# Fitting a nanobody to the charged surface of a bacterial cupin

The target, a bacterial cupin, posed a problem of mixed chemistry. An acidic loop lay beside strands bearing hydrophobic, aromatic and basic side chains. A binder had to cover the nonpolar patches while finding partners for the charges it drew out of water.

Target sequence: MAKKIDSPSKVECVGNKPKIIQEYIGLVNSQTTDLSIAQMDSPGGWSEPGQRPEFDEYTLVLNGRLKVETEDEIIYVNKGEAIITYSGEWVRYSTPEKDGAQYVAVCMPAFRPETAHRDDPAVL

Starting nanobody (VHH): EVKLVESGGGLVQPGGSLRLSCAASGSISSLLLIGWYRQTPGKQRDLVADITSSGYTAYGDSVKGRFTISRDNTKNTVYLQMNSLKPEDTAVYYCYGRGRGLKEYWGQGTQVTVSS

Modelled complex:
């Protein structure tokens, strides 16, 4: 039987500036464990600590562009582009440019704060 | 191991221009990203501009449209062209490089002073 999600839940964000995170599907909004789907609205100059998540993350950029750092790569993901980041690998996201970015992230399994394994916030 | 050495800082009048250079030991193309941060006393370093090995650039909000970052792989050098300088651009400018394996490299810094 289909389950309609009428509205998202706001999820607390980390980072140097306020960021809007709207979880449509996941542990908080729908009690879904297999995956989560959230829409992010990050302002210009936003960054967050690096992380070594216990989930794969699939990100589609809808507006602006997202900077994605790994241990061995730095990649800009533009509007209409996507990126896959893998469980166990270090990654740090930021939106350094004026217009920030709007993007959708899917995590498998569903995002949990304790599975993100973020670095100390002082390492922004 | 990479060493970064800045040059080109100095005193300039408001509205003037200045060009900073950052010379790298070894191949600059081995860095994932190289760029510039600046710091005023008592404050954290702020991004000014950076450029990736693939050529993507990013600029801090306060300098976009006035500053231009570029790189010359044959000279192992990155440049920051600073136009329409303002007193609030006064800071120590540091060259920054990010290598593989989360390695970070900082230059010693060069002072830029914008004053009449």
């Amino acid at each position: 039987m289909a389950k309609k999600i009428d509205s998202p839940s706001k999820v607390e964000c980390v980072g140097n500036k306020p960021k809007i995170i709207q979880e449509y599907i996941g542990l908080v909004n729908s009690q879904t464990t297999d995956l989560s789907i959230a829409q992010m609205d990050s302002p210009g100059g936003w960054s967050e600590p690096g992380q070594r998540p216990e989930f794969d993350e699939y990100t589609l950029v809808l507006n602006g562009r997202l900077k994605v750092e790994t241990e061995d790569e730095i990649i800009y993901v533009n509007k209409g582009e996507a990126i896959i980041t893998y469980s166990g690998e270090w990654v740090r996201y930021s939106t350094p440019e004026k217009d920030g970015a709007q993007y959708v992230a899917v995590c498998m399994p569903a995002f949990r704060p304790e599975t993100a394994h973020r670095d100390d916030p002082a390492v922004l | 191991e990479v060493k970064l050495v800045e040059s080109g800082g100095g005193l300039v009048q408001p509205g003037g221009s200045l060009r900073l250079s950052c010379a790298a030991s070894g191949s600059i193309s081995s860095l994932l990203l190289i760029g510039w941060y600046r710091q005023t006393p008592g404050k954290q370093r702020d991004l000014v501009a950076d450029i990736t090995s693939s050529g993507y650039t990013a600029y801090g909000d306060s300098v976009k449209g006035r500053f231009t970052i570029s790189r010359d792989n044959t000279k192992n050098t990155v440049y920051l062209q600073m136009n329409s300088l303002k007193p609030e651009d006064t800071a120590v400018y540091y060259c920054y490089g990010r290598g593989r394996g989360l390695k970070e490299y900082w230059g010693q810094g060069t002072q830029v002073t914008v004053s009449s």

Every structure and outcome here was computed, and none was measured in an experiment. Numbering runs sequentially along each chain, without an antibody scheme.

In the starting model, the binder's CDR1 lay against target residues D72, E73 and I74. CDR2 met R65, K67 and Y76, CDR3 reached the E69–D72 stretch and W90, and the framework touched E97 and K98. Each round mutated the reference, the best design up to that point. All mutations were in the binder.

## Round 1: R98K

In CDR3, R98 formed a salt bridge with the target's E69, hydrogen-bonded to the backbone of T70 and E71, and packed against E71. The lysine variant came out far behind in the prediction and was dropped. It could not be placed reliably on the target. Lysine kept the charge, but its amine probably could not span the acceptors reached by arginine's broad guanidinium group.

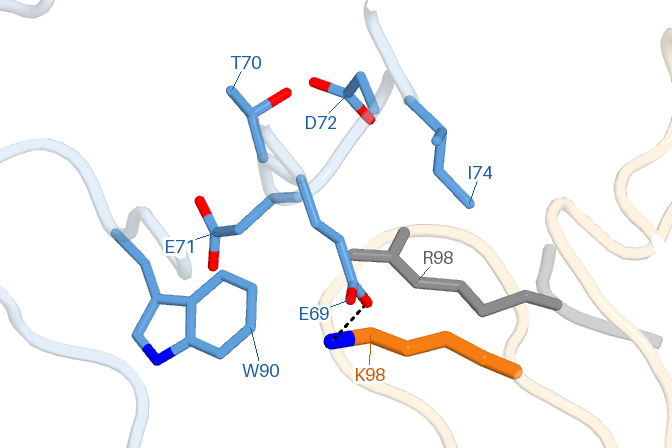
R98K near target residues E69, T70 and E71, with the old side chain gray, the new one orange and the target's residues blue. The close-ups each come from a single predicted structure, whose polar contacts are dashed; the text follows the consensus of the predictions, so the two can differ.

## Round 2: G101F

G101, also in CDR3, made backbone hydrogen bonds to the target's E71 and D72. Phenylalanine put the design far behind in the prediction, so glycine stayed. No dependable binding geometry emerged. Such a close backbone approach may have required glycine's small size or its conformational freedom.

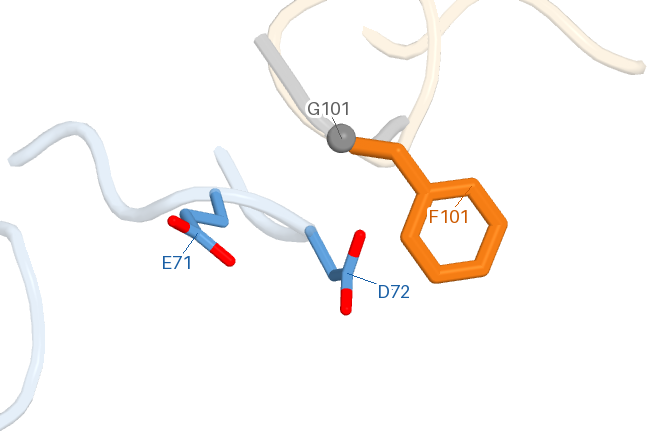
G101F overlaid on the reference pose, beside target residues E71 and D72.

## Round 3: L32R + L33R

In CDR1, L32 rested on the target's D72, E73 and I74, and L33 on I74. The pair came out far behind in the prediction and was discarded. Its position on the target was uncertain. Despite the acids nearby, two arginines may have been poor cover for the nonpolar I74, though neither was tested alone.

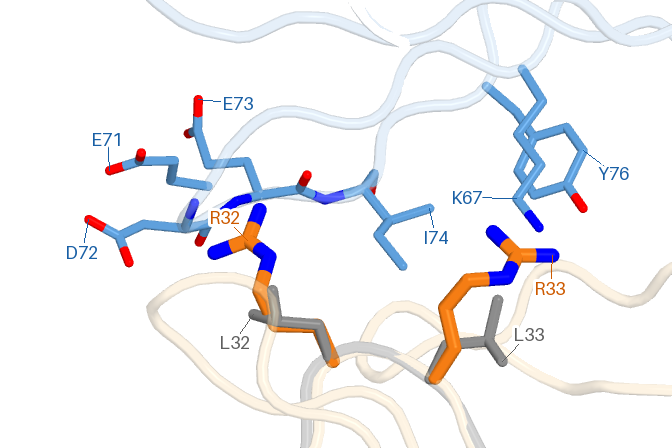
L32R + L33R overlaid on the reference pose, near target residues D72, E73 and I74.

## Round 4: D50P + T52I + R98Y

In CDR2, D50 paired with the target's K67 and T52 lay against Y76, while R98 held the acidic loop. The prediction placed this variant far behind, and the reference stood. No trustworthy complex formed. The mutations removed both partners for target K67 and E69, and proline may have distorted its strand, but the blame could not be divided.

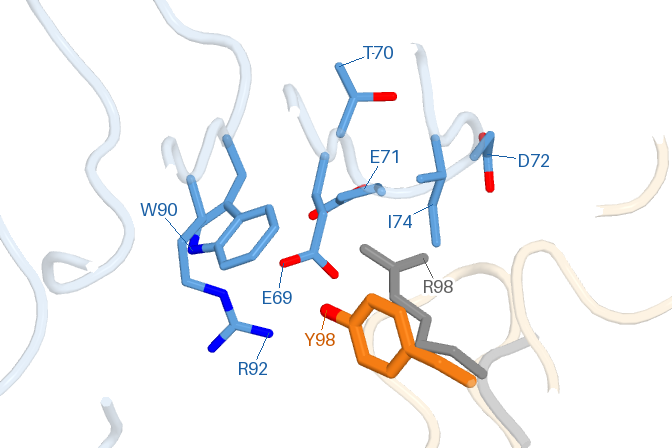
R98Y overlaid on the reference pose, near target residues E69, T70, E71 and W90.

## Round 5: Y59N

Y59, in CDR2, only grazed the target's P96. With asparagine, the design came out ahead in the prediction and became the reference.

N59 itself just brushed P96 and E97, but its neighbors gained contacts. Binder A58 packed against target E97, and framework D61 formed a salt bridge with K17 and touched G44. Binder R98 stopped packing on E71. Removing the ring may have let the CDR2 and framework edge settle closer.

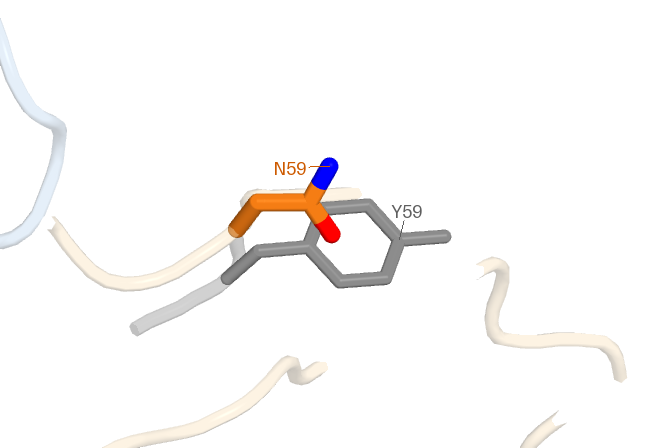
Y59N, with no target residue close enough to be drawn.

## Round 6: L32M + Y96K + L102K

L32 covered target D72–I74. In CDR3, Y96 grazed the target's R92, and L102 packed against E71 and W90. This combination fell far behind in the prediction and was not kept. The model offered no reliable placement. Lysines near the positive R92 and the largely nonpolar W90 were plausible liabilities, although no single cause was isolated.

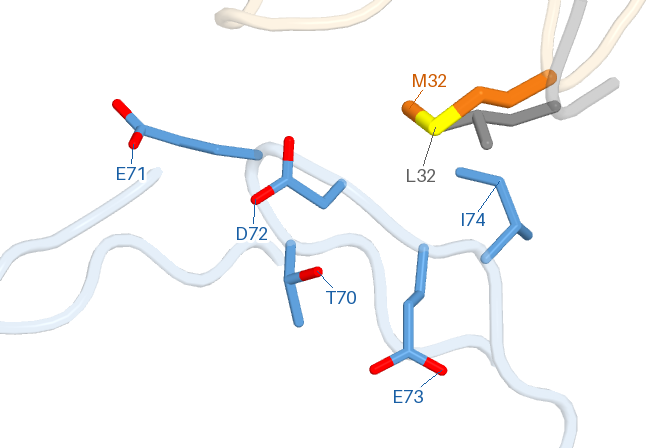
L32M beside target residues D72, E73 and I74.

## Round 7: T57F + N59F

The backbone of T57, in CDR2, hydrogen-bonded to target R65, and N59 lightly touched P96 and E97. The double phenylalanine came out far behind in the prediction and was set aside.

The R65 bond survived, F59 grazed E97, and binder T52 gained contact with I74. However, binder L47, A58 and D61 lost their packing on P96, E97 and G44, respectively. Restoring a ring at 59 may have undone the closer fit, though F57 could have contributed.

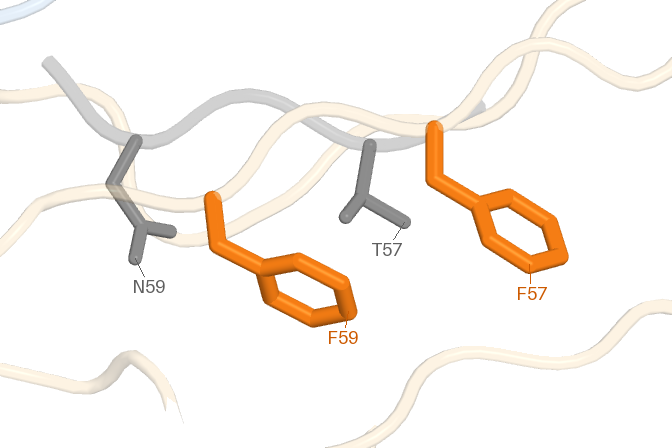
T57F + N59F, with no target residue near enough to appear.

## Round 8: G99N

G99, in CDR3, made only glancing contact with target E71. Asparagine left the design far behind in the prediction, and glycine was retained. N99 still skimmed E71, but binder L32 lost contact with E73 and T52 with Y76. These distant losses suggested that a side chain here altered the loop's shape and shifted the binder.

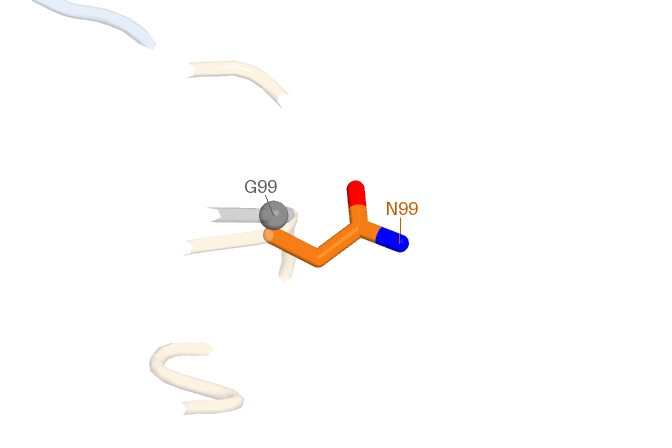
G99N, without any target residue in drawing range.

## Round 9: D50Y + T52F

D50 now had a hydrogen bond to target Y76 alongside its salt bridge with K67, and T52 packed on Y76. The aromatic pair landed far behind in the prediction and went no further. It yielded no convincing docked arrangement. Losing the charge partner for K67, crowding Y76 with two rings, or both could have been responsible.

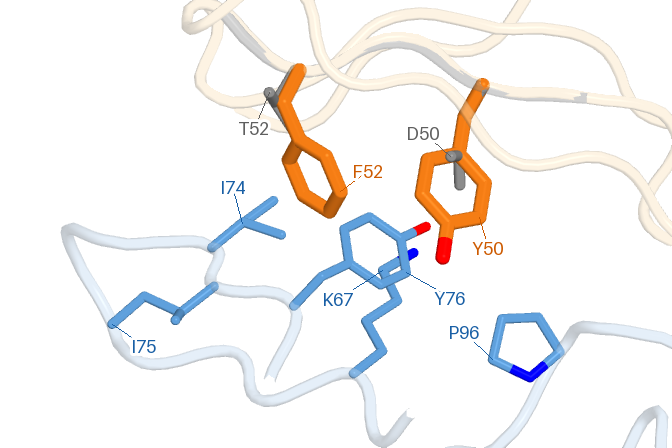
D50Y + T52F overlaid on the reference pose, near target residues K67, I74 and Y76.

## Round 10: T57L

T57 bonded to target R65 through its backbone. The leucine variant came out about level in the prediction, so the reference kept threonine. L57 made the same bond, as expected for a contact that did not use the side chain. This tolerance pointed toward F59 in round 7, without clearing the bulkier F57.

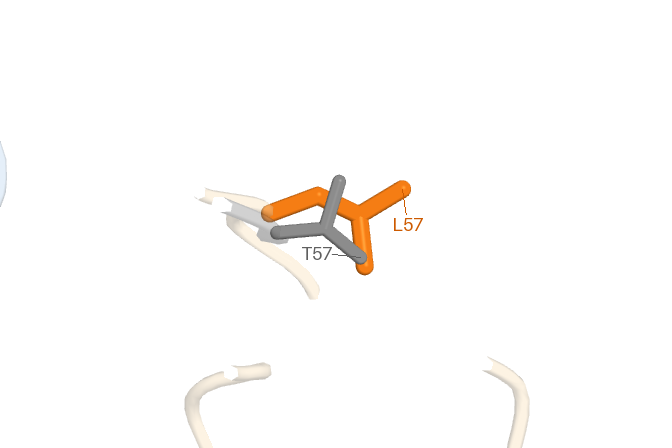
T57L, with no target residue close enough to be shown.

## Round 11: A58F + K103D

A58, in CDR2, packed against target Y76 and E97, while K103 in CDR3 had no persistent target contact. Together the mutations came out far behind in the prediction, and neither was kept.

F58 lay on P96 and E97 instead of Y76, and D103 still had no steady partner. Binder D50 and T52 also lost Y76, and L47 lost P96. The ring may have wedged CDR2 away, although an added negative charge could also have hurt near the acidic loop.

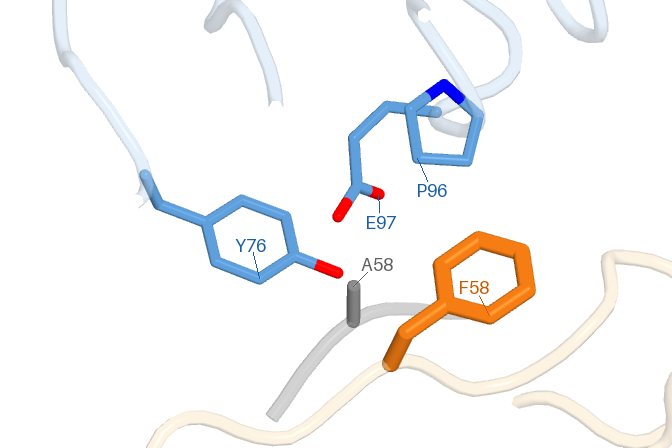
A58F among target residues Y76, P96 and E97.

## Round 12: R100K + L102V

In CDR3, R100 hydrogen-bonded to the backbone of target D72, and L102 packed on E71 and W90. The prediction put this pair ahead, making it the new reference. K100 packed against D72 without the hydrogen bond, and V102 kept leucine's partners. These contacts did not explain the gain, and neither mutation could be credited alone.

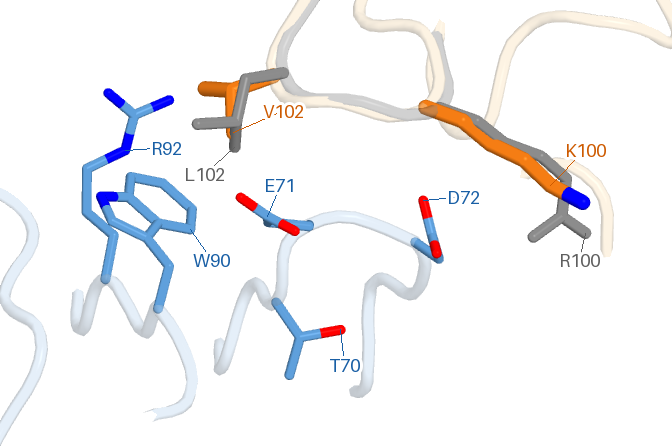
R100K + L102V near target residues E71, D72 and W90.

## Round 13: L33V

L33 lay against the target's I74. Valine came out behind in the prediction, so leucine remained. V33 still touched I74, but the shorter, beta-branched side chain probably covered it less well.

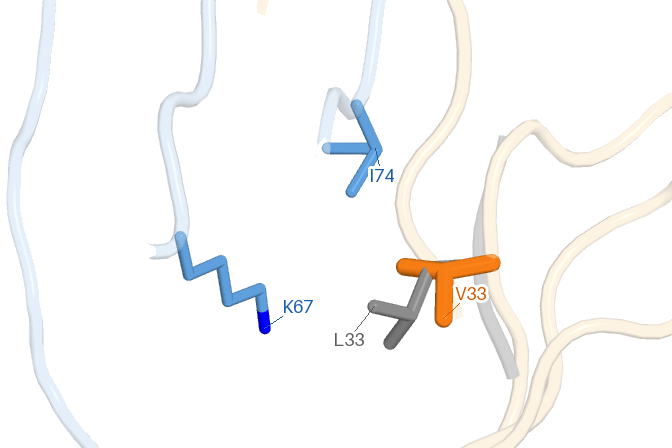
L33V beside target residues K67 and I74.

## Round 14: Y56T

Y56, in CDR2, packed against the target's Y76. Threonine brought the design out ahead in the prediction and was carried forward. T56 also packed on Y76, so that contact did not require a ring. A compact side chain may have fitted more easily, but the contacts gave no clear reason.

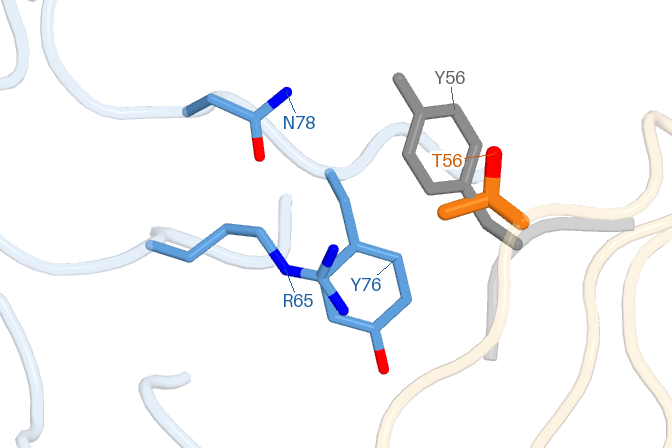
Y56T near target residues R65, Y76 and N78.

## Round 15: L32G + G99A

L32 spread over target D72, E73 and I74, and G99 skimmed E71. The variant finished far behind in the prediction and was abandoned. Its docking was unresolved. Glycine at 32 removed a packing side chain, while alanine at 99 may have constrained CDR3, as asparagine seemed to. Either could have mattered.

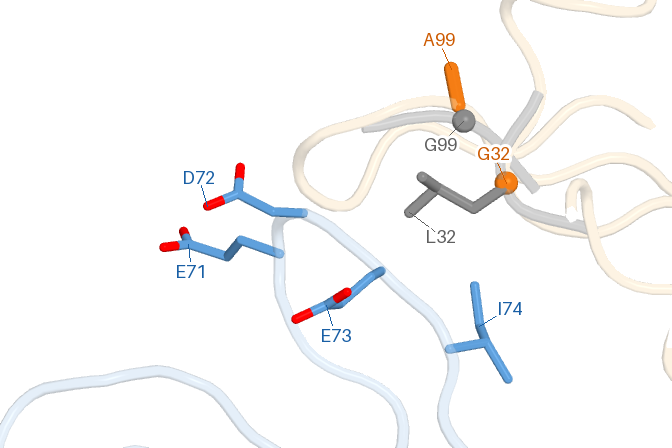
L32G + G99A near target residues E71, D72, E73 and I74.

## Round 16: A58L + R98K

A58 sat against target Y76 and E97. R98 still held E69 and the T70–E71 backbone, and now packed on I74, close to the like-charged R92. Far behind in the prediction, this pair left the reference unchanged. No credible complex was found. R98K had done similar damage alone, so the round said little about L58.

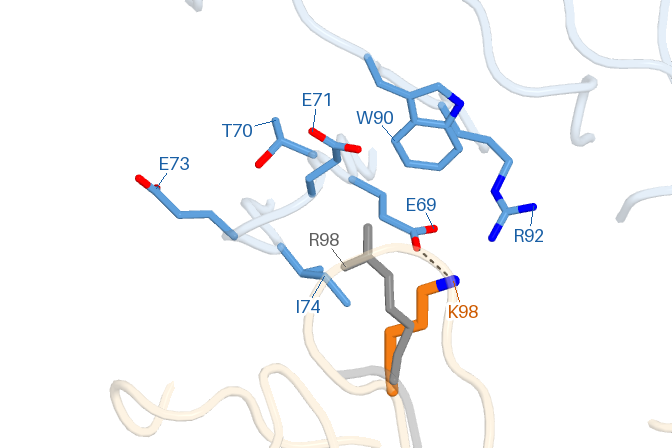
R98K near target residues E69, T70, E71, I74 and R92.

## Round 17: D50E + T52I + V102L

D50 bonded to target K67 and Y76, T52 packed on Y76, and V102 touched E71 and W90. The three mutations came out ahead in the prediction and entered the reference together.

E50 kept the salt bridge and hydrogen bond, and also packed against K67 and Y76. I52 covered I74 as well as Y76, and the restored L102 kept the same partners. Binder E104 lost a salt bridge with target R92. Fuller packing by CDR2 probably outweighed that loss, though the individual shares were unknown. T52I had also appeared in round 4, suggesting that its companions there caused the setback.

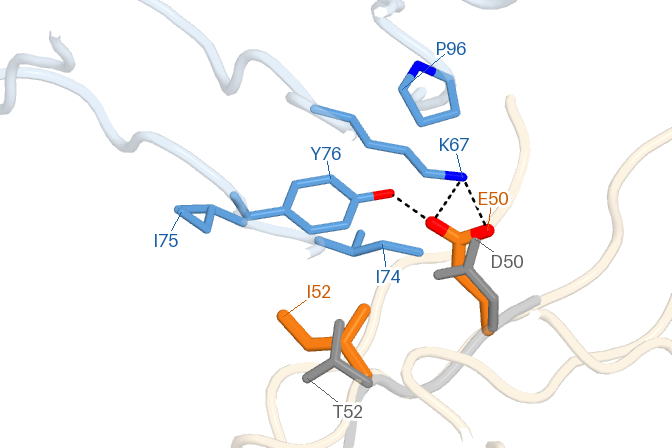
D50E + T52I near target residues K67, I74 and Y76.

## Round 18: R98S

R98 engaged target E69, the T70–E71 backbone and I74, with R92 nearby. Serine came out far behind in the prediction and was not adopted. S98 only brushed I74, binder K100 stopped packing on D72, and G101 lost its hydrogen bond to D72. Arginine apparently steadied the surrounding loop, a benefit exceeding any repulsion from R92.

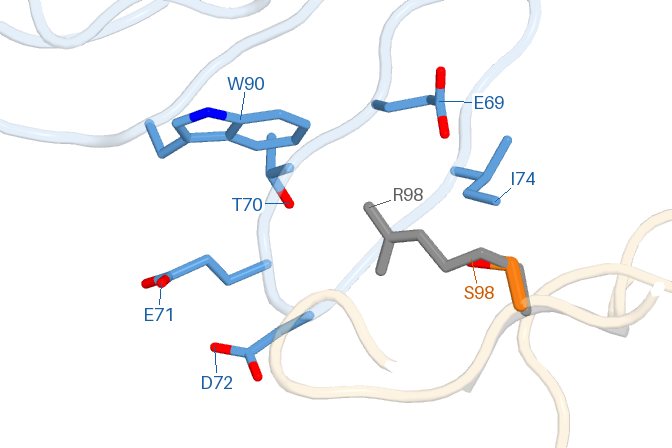
R98S near target residues E69, T70, E71, D72 and I74.

## The final design

The best design was the reference from round 17, carrying D50E + T52I + Y56T + Y59N + R100K. It came out far ahead of the start in the prediction, with a confidently modelled interface.

Final sequence: EVKLVESGGGLVQPGGSLRLSCAASGSISSLLLIGWYRQTPGKQRDLVAEIISSGTTANGDSVKGRFTISRDNTKNTVYLQMNSLKPEDTAVYYCYGRGKGLKEYWGQGTQVTVSS

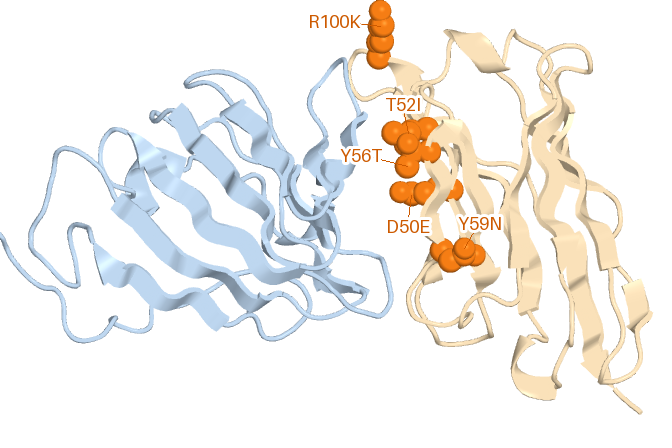
The whole final complex, with the target pale blue, the binder pale orange and side chains that differ from the start as orange spheres.

## What this target wants from a binder

At the target's E69–D72 stretch, the predictions favored arginine at binder position 98, able to reach both a carboxylate and the backbone. They favored glycines at 99 and 101, and leucine or valine at 102 against W90.

On the strands, they favored leucines at binder positions 32 and 33 over target I74. An acid at 50 served K67 and Y76, with glutamate and a neighboring isoleucine at 52 in the best combination. Compact residues at 56, 58 and 59 suited the surface around Y76, P96 and E97, where framework L47 and D61 extended the interface. Position 57 contributed its backbone and tolerated leucine.

The predictions argued against replacing R98, even with lysine, or adding side chains at the CDR3 glycines. Combinations that put new aromatic rings into CDR2, or positive charges in place of the packing leucines, were also disfavored.